# Shaping a minibinder against a tetratricopeptide repeat protein

The target, a tetratricopeptide repeat protein from Lactobacillales, possibly a single domain of it: MDEKLRQAWQLFSEGQVAQAKKLVAADFNLLTCEDDQLLNFMGYVKLVEQDYEGAIQIYQRLLTVAKKQSANELEHIAWHQLAMVYREIKQYEQALILIEKERTIIEHYFADDSLKKSSQ

The starting binder, 89 residues long: MSKRKFLILVVAKAYPEILDAVKEAIKAEDGEVEKTILGYKVKAKRYEDGDYYNVTVEIENDKGDKPAILVRVFKELASNPAYYHVLYA

Predicted starting complex, target first:
């Protein structure tokens, strides 16, 4: 799946959304999917197709999966992608609420010195 | 650190520099920009999808992994990074 998803993102970036979907969507089921990478891809496909309700549902599923796994990086991605959908439909107050949830995770769980420093 | 966490941290800590690389890739004749940001190699590559630009931004970690974001923007608004749609891919 990882290589297929990389190929799907490449096709997507080139504007070949239908071809990208064919690579990965055969077994996609919103109600049962726990594959965070597939959820993320399918959510953005829905957004680009202007199926905003579908995009929200998928990213809400990603958020549920992230919380079930206690996976802060997935939760951050889910909040970020949800905020992006609300920004697209011009619900800016809701988008700001979701961006704040994203920021909170970054400030608490990613504020460390694990990144390499620039040589000084 | 996982590729996903690494990508999130670099983008969060160097967001203006990441968006500048996207803007540069949009302007570049061949659509490609390579930079060093926070000491990591960053490659931005522009693609076109109808009225949109899609720009992939690969950020190489110390293990040679190249996690990426996708930035999408309406071509008419591409000069203003405030309109860039940043997606963790």
């Amino acid at each position: 799946m990882d290589e297929k998803l990389r190929q799907a993102w490449q096709l997507f970036s080139e504007g070949q959304v239908a071809q990208a979907k064919k690579l990965v969507a055969a077994d996609f089921n919103l109600l049962t999917c726990e594959d965070d990478q597939l959820l993320n891809f399918m959510g953005y496909v829905k957004l680009v197709e202007q199926d905003y309700e579908g995009a929200i549902q998928i990213y809400q599923r990603l958020l549920t999966v992230a919380k079930k796994q206690s996976a802060n990086e997935l939760e951050h991605i889910a909040w970020h992608q949800l905020a992006m959908v609300y920004r697209e439909i011009k619900q800016y107050e809701q988008a700001l609420i979701l961006i704040e949830k994203e920021r909170t995770i970054i400030e608490h769980y990613f504020a460390d010195d694990s990144l390499k420093k620039s040589s000084q | 650190m996982s590729k996903r966490k690494f990508l999130i941290l670099v983008v969060a800590k160097a967001y203006p520099e990441i968006l500048d690389a996207v803007k540069e890739a949009i302007k570049a004749e061949d659509g490609e920009v390579e930079k060093t940001i926070l000491g990591y190699k960053v490659k931005a590559k522009r693609y076109e999808d109808g009225d949109y630009y899609n720009v992939t931004v690969e950020i190489e970690n110390d293990k040679g992994d190249k996690p990426a974001i996708l930035v999408r923007v309406f071509k008419e608004l591409a000069s203003n990074p405030a309109y860039y749609h940043v997606l963790y891919a």

The site is mostly helical. It takes in the target's W9 to G15, a stretch from D36 to V48, another from E73 to R87, and a loop region around F110 and L115. The binder faces it with its first helix and several strands.

All structures and binding outcomes here are computed, and none has been checked by experiment. Each round mutates the best design so far, the incumbent, and is judged against it.

## Round 1: N54Q

After N54Q, how well does this binder bind?

Prediction: Probably far less well. N54, on strand 3, rests against target S13 and hydrogen-bonds to its backbone. Glutamine keeps the amide but adds a carbon, and the complex can no longer be modelled reliably. The site may require the shorter reach.

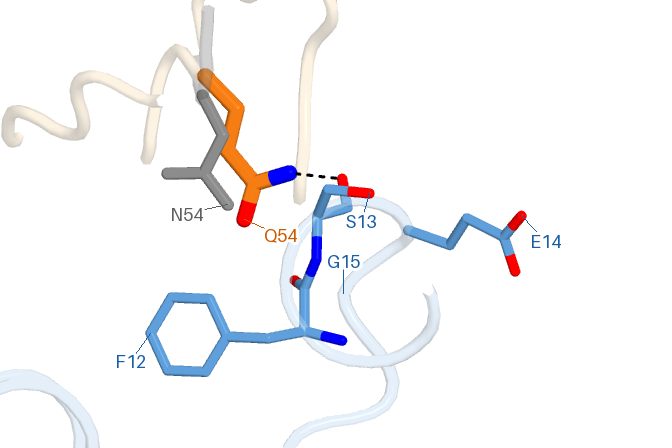
N54Q beside target F12, S13 and E14, with the old side chain gray, the new one orange and target residues blue. Throughout, dashed lines are the polar contacts of just the one model drawn; a bond that most other predictions lack is treated as absent in the text.

## Round 2: R4G

Does R4G improve, impair or maintain binding?

Prediction: It likely impairs it severely. R4, in helix 1, forms a salt bridge with target D36 and lies along E73, L74 and I77. Glycine only grazes E73 and may also loosen the helix. New hydrogen bonds from binder S2 and K5 to target E73 do not compensate.

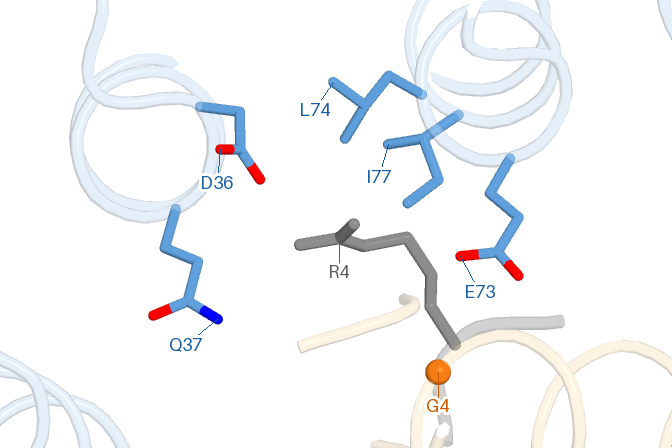
R4G near target D36, E73, L74 and I77.

## Round 3: I8R and V10L

Do I8R and V10L make this a weaker binder?

Prediction: Yes, much weaker. In helix 1, I8 nestles among target E73, H76, I77 and F110, while V10 has no lasting partner. The variant finds no dependable placement. A charge in that largely nonpolar patch is a plausible cause, though V10L may contribute.

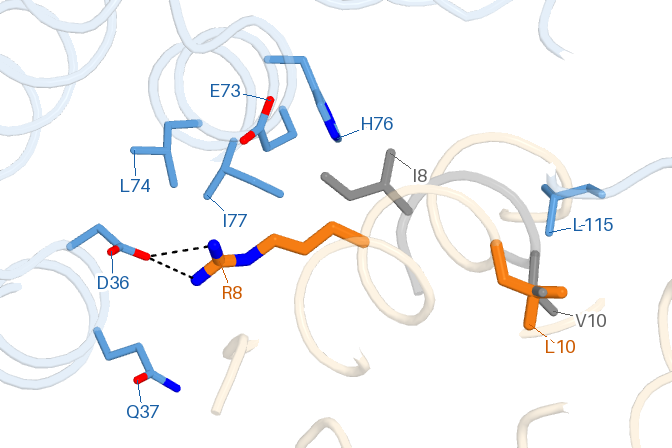
I8R and V10L with target E73, H76, I77 and L115.

## Round 4: A89M

If you try A89M, what would you anticipate?

Prediction: An improvement, making this the incumbent. The binder's last residue touches target W9 both before and after, and methionine's long, flexible side chain may cover the indole ring better. Binder S2 also gains a hydrogen bond to target E73.

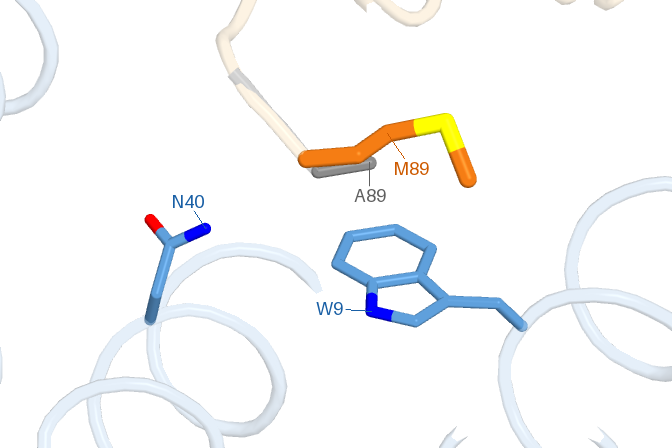
A89M beside target W9 and N40.

## Round 5: R72L

How well does the binder hold after R72L?

Prediction: Probably far less well. R72, on strand 4, leans on target V48. Leucine might seem a natural partner for valine, yet the model cannot settle on a complex. Arginine's length or charge may matter in ways this contact does not reveal.

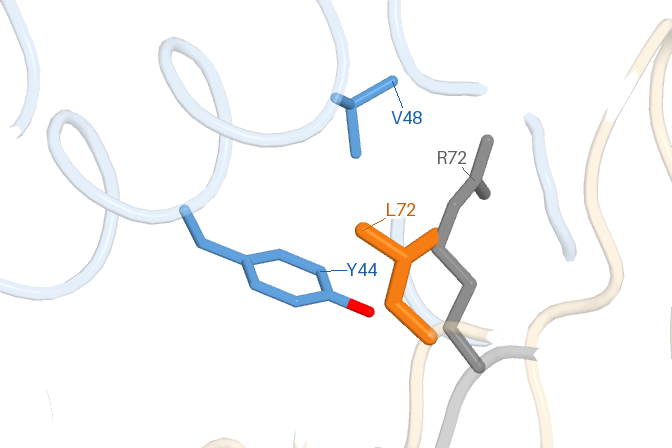
R72L near target Y44 and V48.

## Round 6: I8D and Y88L

Do I8D and Y88L improve, impair or maintain binding?

Prediction: They likely impair it severely. Aspartate hydrogen-bonds to target H76 but gives up isoleucine's contacts with E73, I106 and F110. On strand 5, leucine keeps Y88's backbone bond to target N40 and its contact with H80, but loses the bond to Q81 and contact with H76 and I77. Both shed nonpolar surface, so either could be responsible.

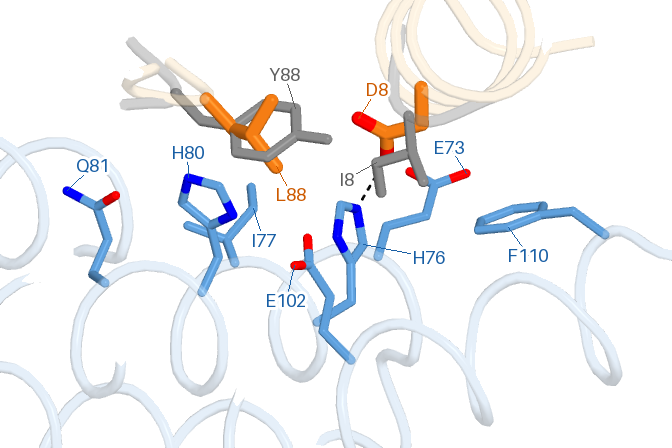
I8D and Y88L among target H76, I77, H80, Q81 and F110.

## Round 7: Y47R and L70F

Is the binder weaker with Y47R and L70F?

Prediction: Yes, much weaker. On strand 2, arginine trades Y47's hydrogen bond to target Q10 for one to S13 and a salt bridge with E14. On strand 4, phenylalanine keeps L70's contacts with target W9, F12 and Y44 and adds S13. The new contacts look favorable, so the lost tyrosine or crowding by phenylalanine may outweigh them.

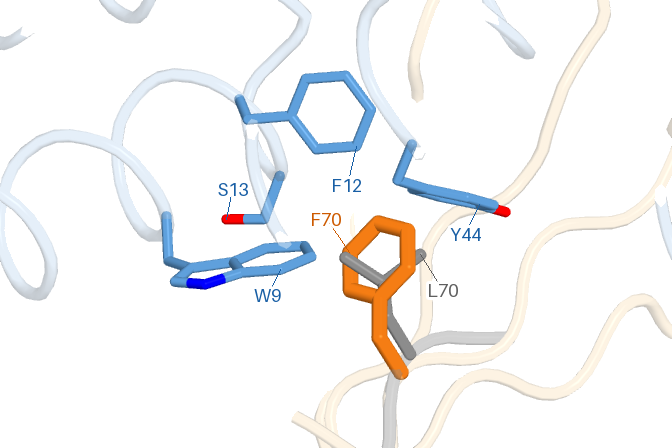
L70F among target W9, F12, S13 and Y44.

## Round 8: L38F and D49E

What would you expect from L38F with D49E?

Prediction: A steep decline. L38, in a loop, has no regular target partner, while D49, on strand 2, sits against target G15. No trustworthy complex emerges. Glutamate may be too long for that close approach, or phenylalanine may disturb the binder's fold.

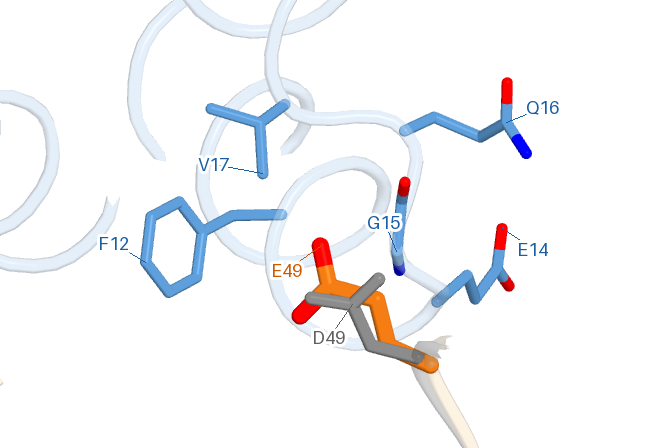
D49E, overlaid on the earlier design's pose, near target E14, G15 and Q16.

## Round 9: L9I and R72F

After L9I and R72F, how well does this binder bind?

Prediction: Probably far less well. L9, in helix 1, meets target F110 and L115, and R72 meets V48. With both replaced, the binder's position becomes uncertain. Losing R72 was enough in round 5, so we learn little about isoleucine.

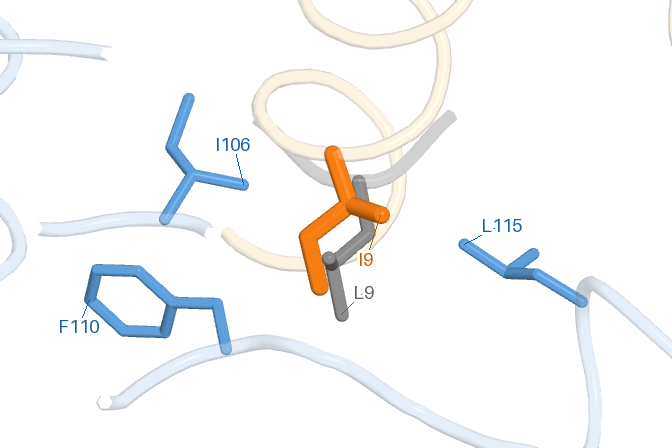
L9I near target I106, F110 and L115.

## Round 10: N54Q and R72Y

Do N54Q and R72Y improve, impair or maintain binding?

Prediction: They likely impair it severely. In the incumbent, N54 bonds to the backbone of target F12 and S13, and R72 touches V48. The variant docks unconvincingly, as N54Q does alone, so tyrosine offers no rescue.

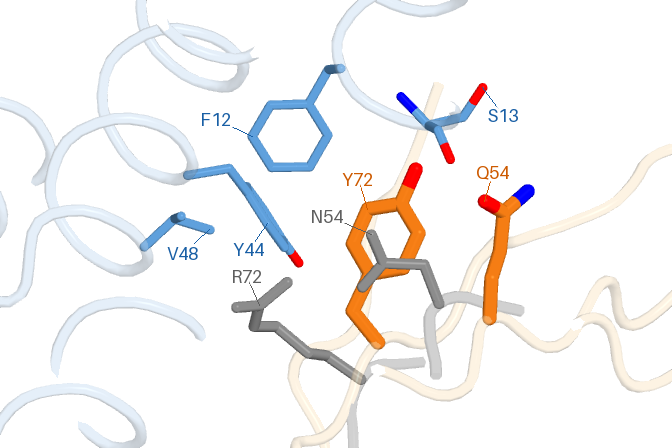
N54Q and R72Y with target F12, S13, Y44 and V48.

## Round 11: I8Q and L87T

Do I8Q and L87T weaken the binder?

Prediction: Yes, it is weaker. Glutamine hydrogen-bonds to target H76 and the E73 backbone but loses I106 and F110. On strand 5, threonine keeps L87's contact with target Y44 and hydrogen-bonds to N40 and Q81. Nearby, binder S2 and K5 let go of target E73, and binder F6 leaves L115. The added polar bonds apparently cannot repay these losses.

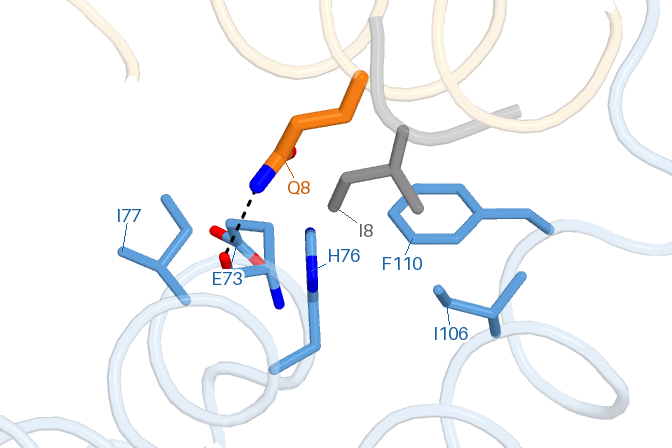
I8Q among target E73, H76, I106 and F110.

## Round 12: K13E and L87Y

If you try K13E with L87Y, what happens to binding?

Prediction: A decline. K13, in helix 1, lies against target L115, which glutamate hardly reaches. Tyrosine at 87 keeps target Y44 and Q81, adds L47 and M84, and hydrogen-bonds to E88, while binder H85 loses target L47. Crowding or the charge reversal could be the cost.

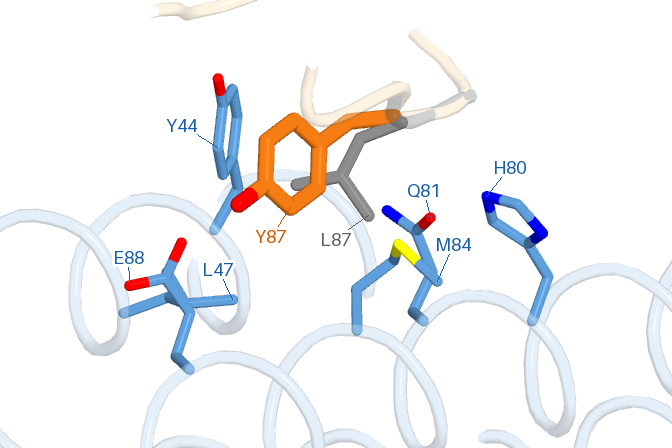
L87Y among target Y44, L47, Q81, M84 and E88.

## Round 13: A82S and H85N

How well does the binder hold after A82S and H85N?

Prediction: Probably better, and both mutations join the incumbent. Loop residue 82 loses its backbone hydrogen bond to target R87, while binder Y84 gains one. On strand 5, H85 presses against target L47 and M84 and bonds to the M84 backbone, whereas asparagine only brushes that area. The contacts do not explain the gain.

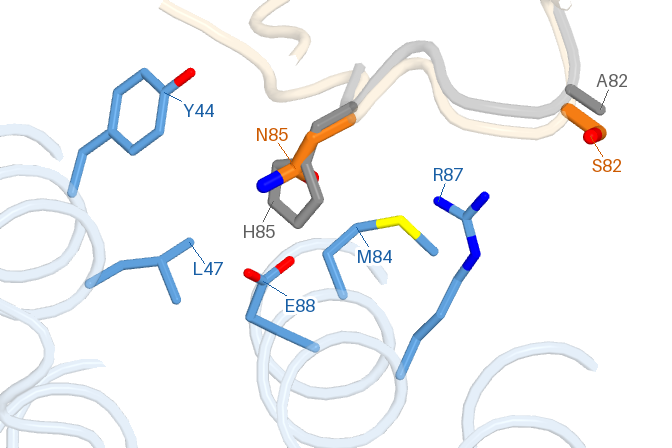
A82S and H85N near target L47, M84, R87 and E88.

## Round 14: F6V

Does F6V improve, impair or maintain binding?

Prediction: It likely maintains it, and the incumbent stays. F6, in helix 1, touches target L115, and valine loses that contact. The ring seems dispensable, perhaps because binder L9 also meets this leucine.

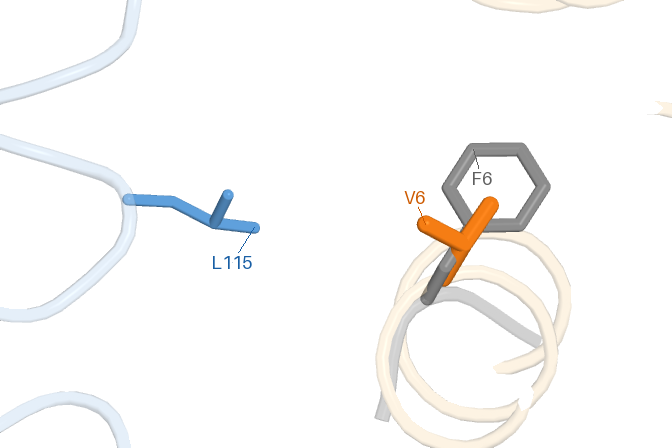
F6V beside target L115.

## Round 15: N80D and L87V

Do N80D and L87V make this a weaker binder?

Prediction: No, a stronger one, which becomes the incumbent. Loop position 80 has no consistent target contact either way. Valine keeps target Y44 and M84 but releases Q81, while binder R72 gains Y44 and binder M1 gains L115. Valine favors strands and may let the sheet sit closer, though the added negative charge could also help.

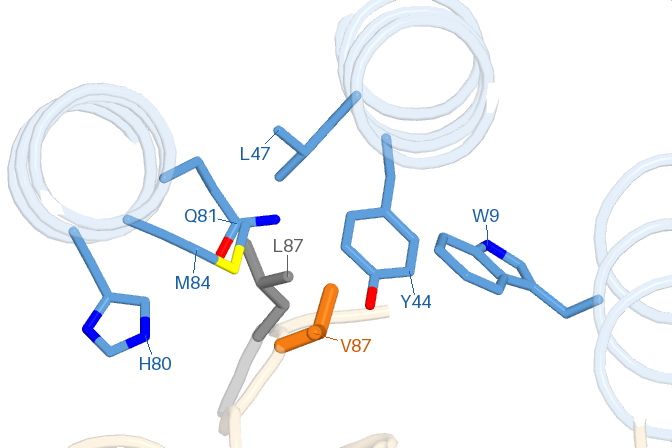
L87V near target Y44, Q81 and M84.

## Round 16: R4K and V87F

What would you anticipate from R4K with V87F?

Prediction: A decline. Lysine preserves arginine's salt bridge with target D36 and its contacts with E73 and I77. Phenylalanine adds target L47 and Q81, but binder R72 loses Y44. As in round 12, a ring at 87 accompanies a setback, which suggests crowding without clearing R4K.

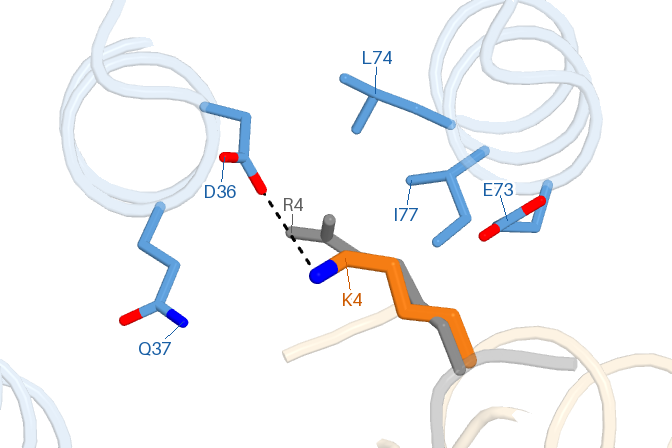
R4K near target D36, E73 and I77.

## Round 17: Y84Q

After Y84Q, how well does this binder bind?

Prediction: Probably far less well. Y84, in the loop before strand 5, only skims target R87, yet with glutamine no credible complex forms. So light a contact cannot explain this, and the ring may instead support the binder's own structure.

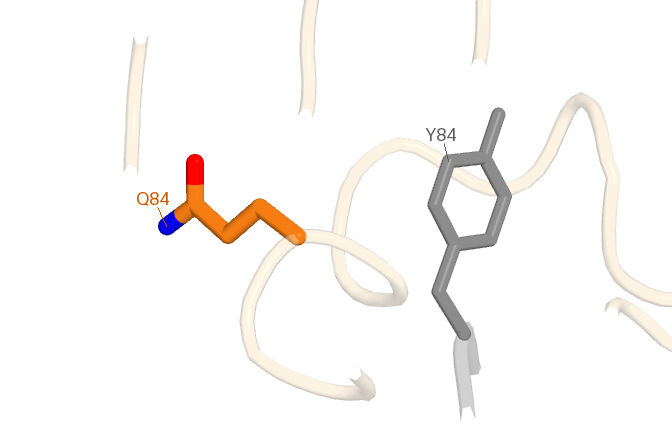
Y84Q, overlaid on the earlier design's pose, with no target residue close enough to draw.

## Round 18: S2R and Y47S

Do S2R and Y47S improve, impair or maintain binding?

Prediction: They likely impair it severely. Near the N-terminus, arginine turns S2's hydrogen bond with target E73 into a salt bridge. Serine at 47 loses target Q10 and scarcely reaches S13 and E14. Binder R4 and I8 also lose target I77, and binder Y88 loses its bond to Q81. Round 7 likewise points toward Y47, though neither round isolates it.

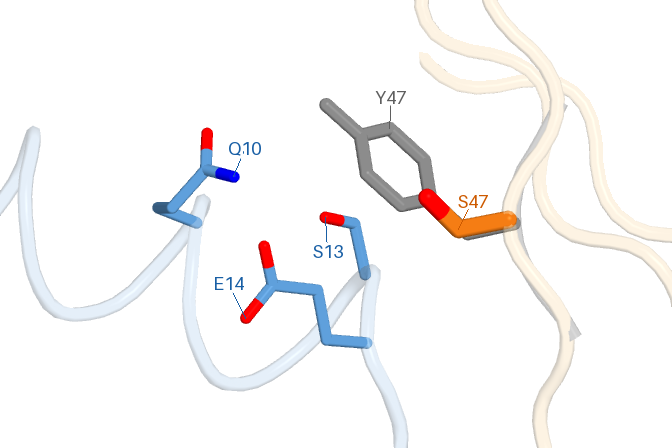
Y47S beside target Q10, S13 and E14.

## What this target wants

The best design is the incumbent from round 15: MSKRKFLILVVAKAYPEILDAVKEAIKAEDGEVEKTILGYKVKAKRYEDGDYYNVTVEIENDKGDKPAILVRVFKELASDPSYYNVVYM

It carries N80D, A82S, H85N, L87V and A89M. Its interface is modelled with confidence, and it is predicted to bind far better than the start.

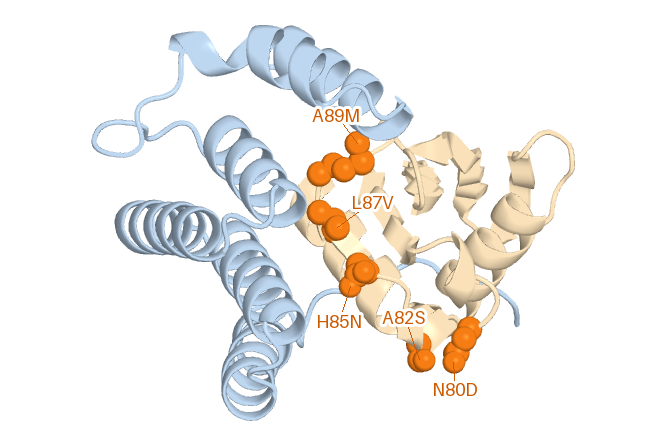
The final complex, with the target pale blue, the binder pale orange and side chains that differ from the start as orange spheres.

On binder helix 1, the predictions favor a long, positive side chain at 4 for target D36, and nonpolar residues at 8 and 9 for the patch around F110. Position 6 tolerates a smaller residue. Across the sheet, they favor asparagine at 54 for the target's S13 backbone and arginine at 72 beside Y44 and V48. Less directly, they support tyrosine at 47 for target Q10 and leucine at 70 against F12 and Y44.

Strand 5 anchors through backbone hydrogen bonds from V86 and Y88 to target H80, N40 and Q81. Here the predictions favor methionine at 89 against target W9 and retaining tyrosine at 84. On the evidence of paired mutations, they also favor asparagine at 85, a compact nonpolar residue at 87 and tyrosine at 88.

They argue against lengthening position 54, stripping the side chain from 4 or replacing R72 with a nonpolar residue. More tentatively, they discourage polar residues at 8, rings at 87 and trading a snug nonpolar contact for an extra hydrogen bond or salt bridge.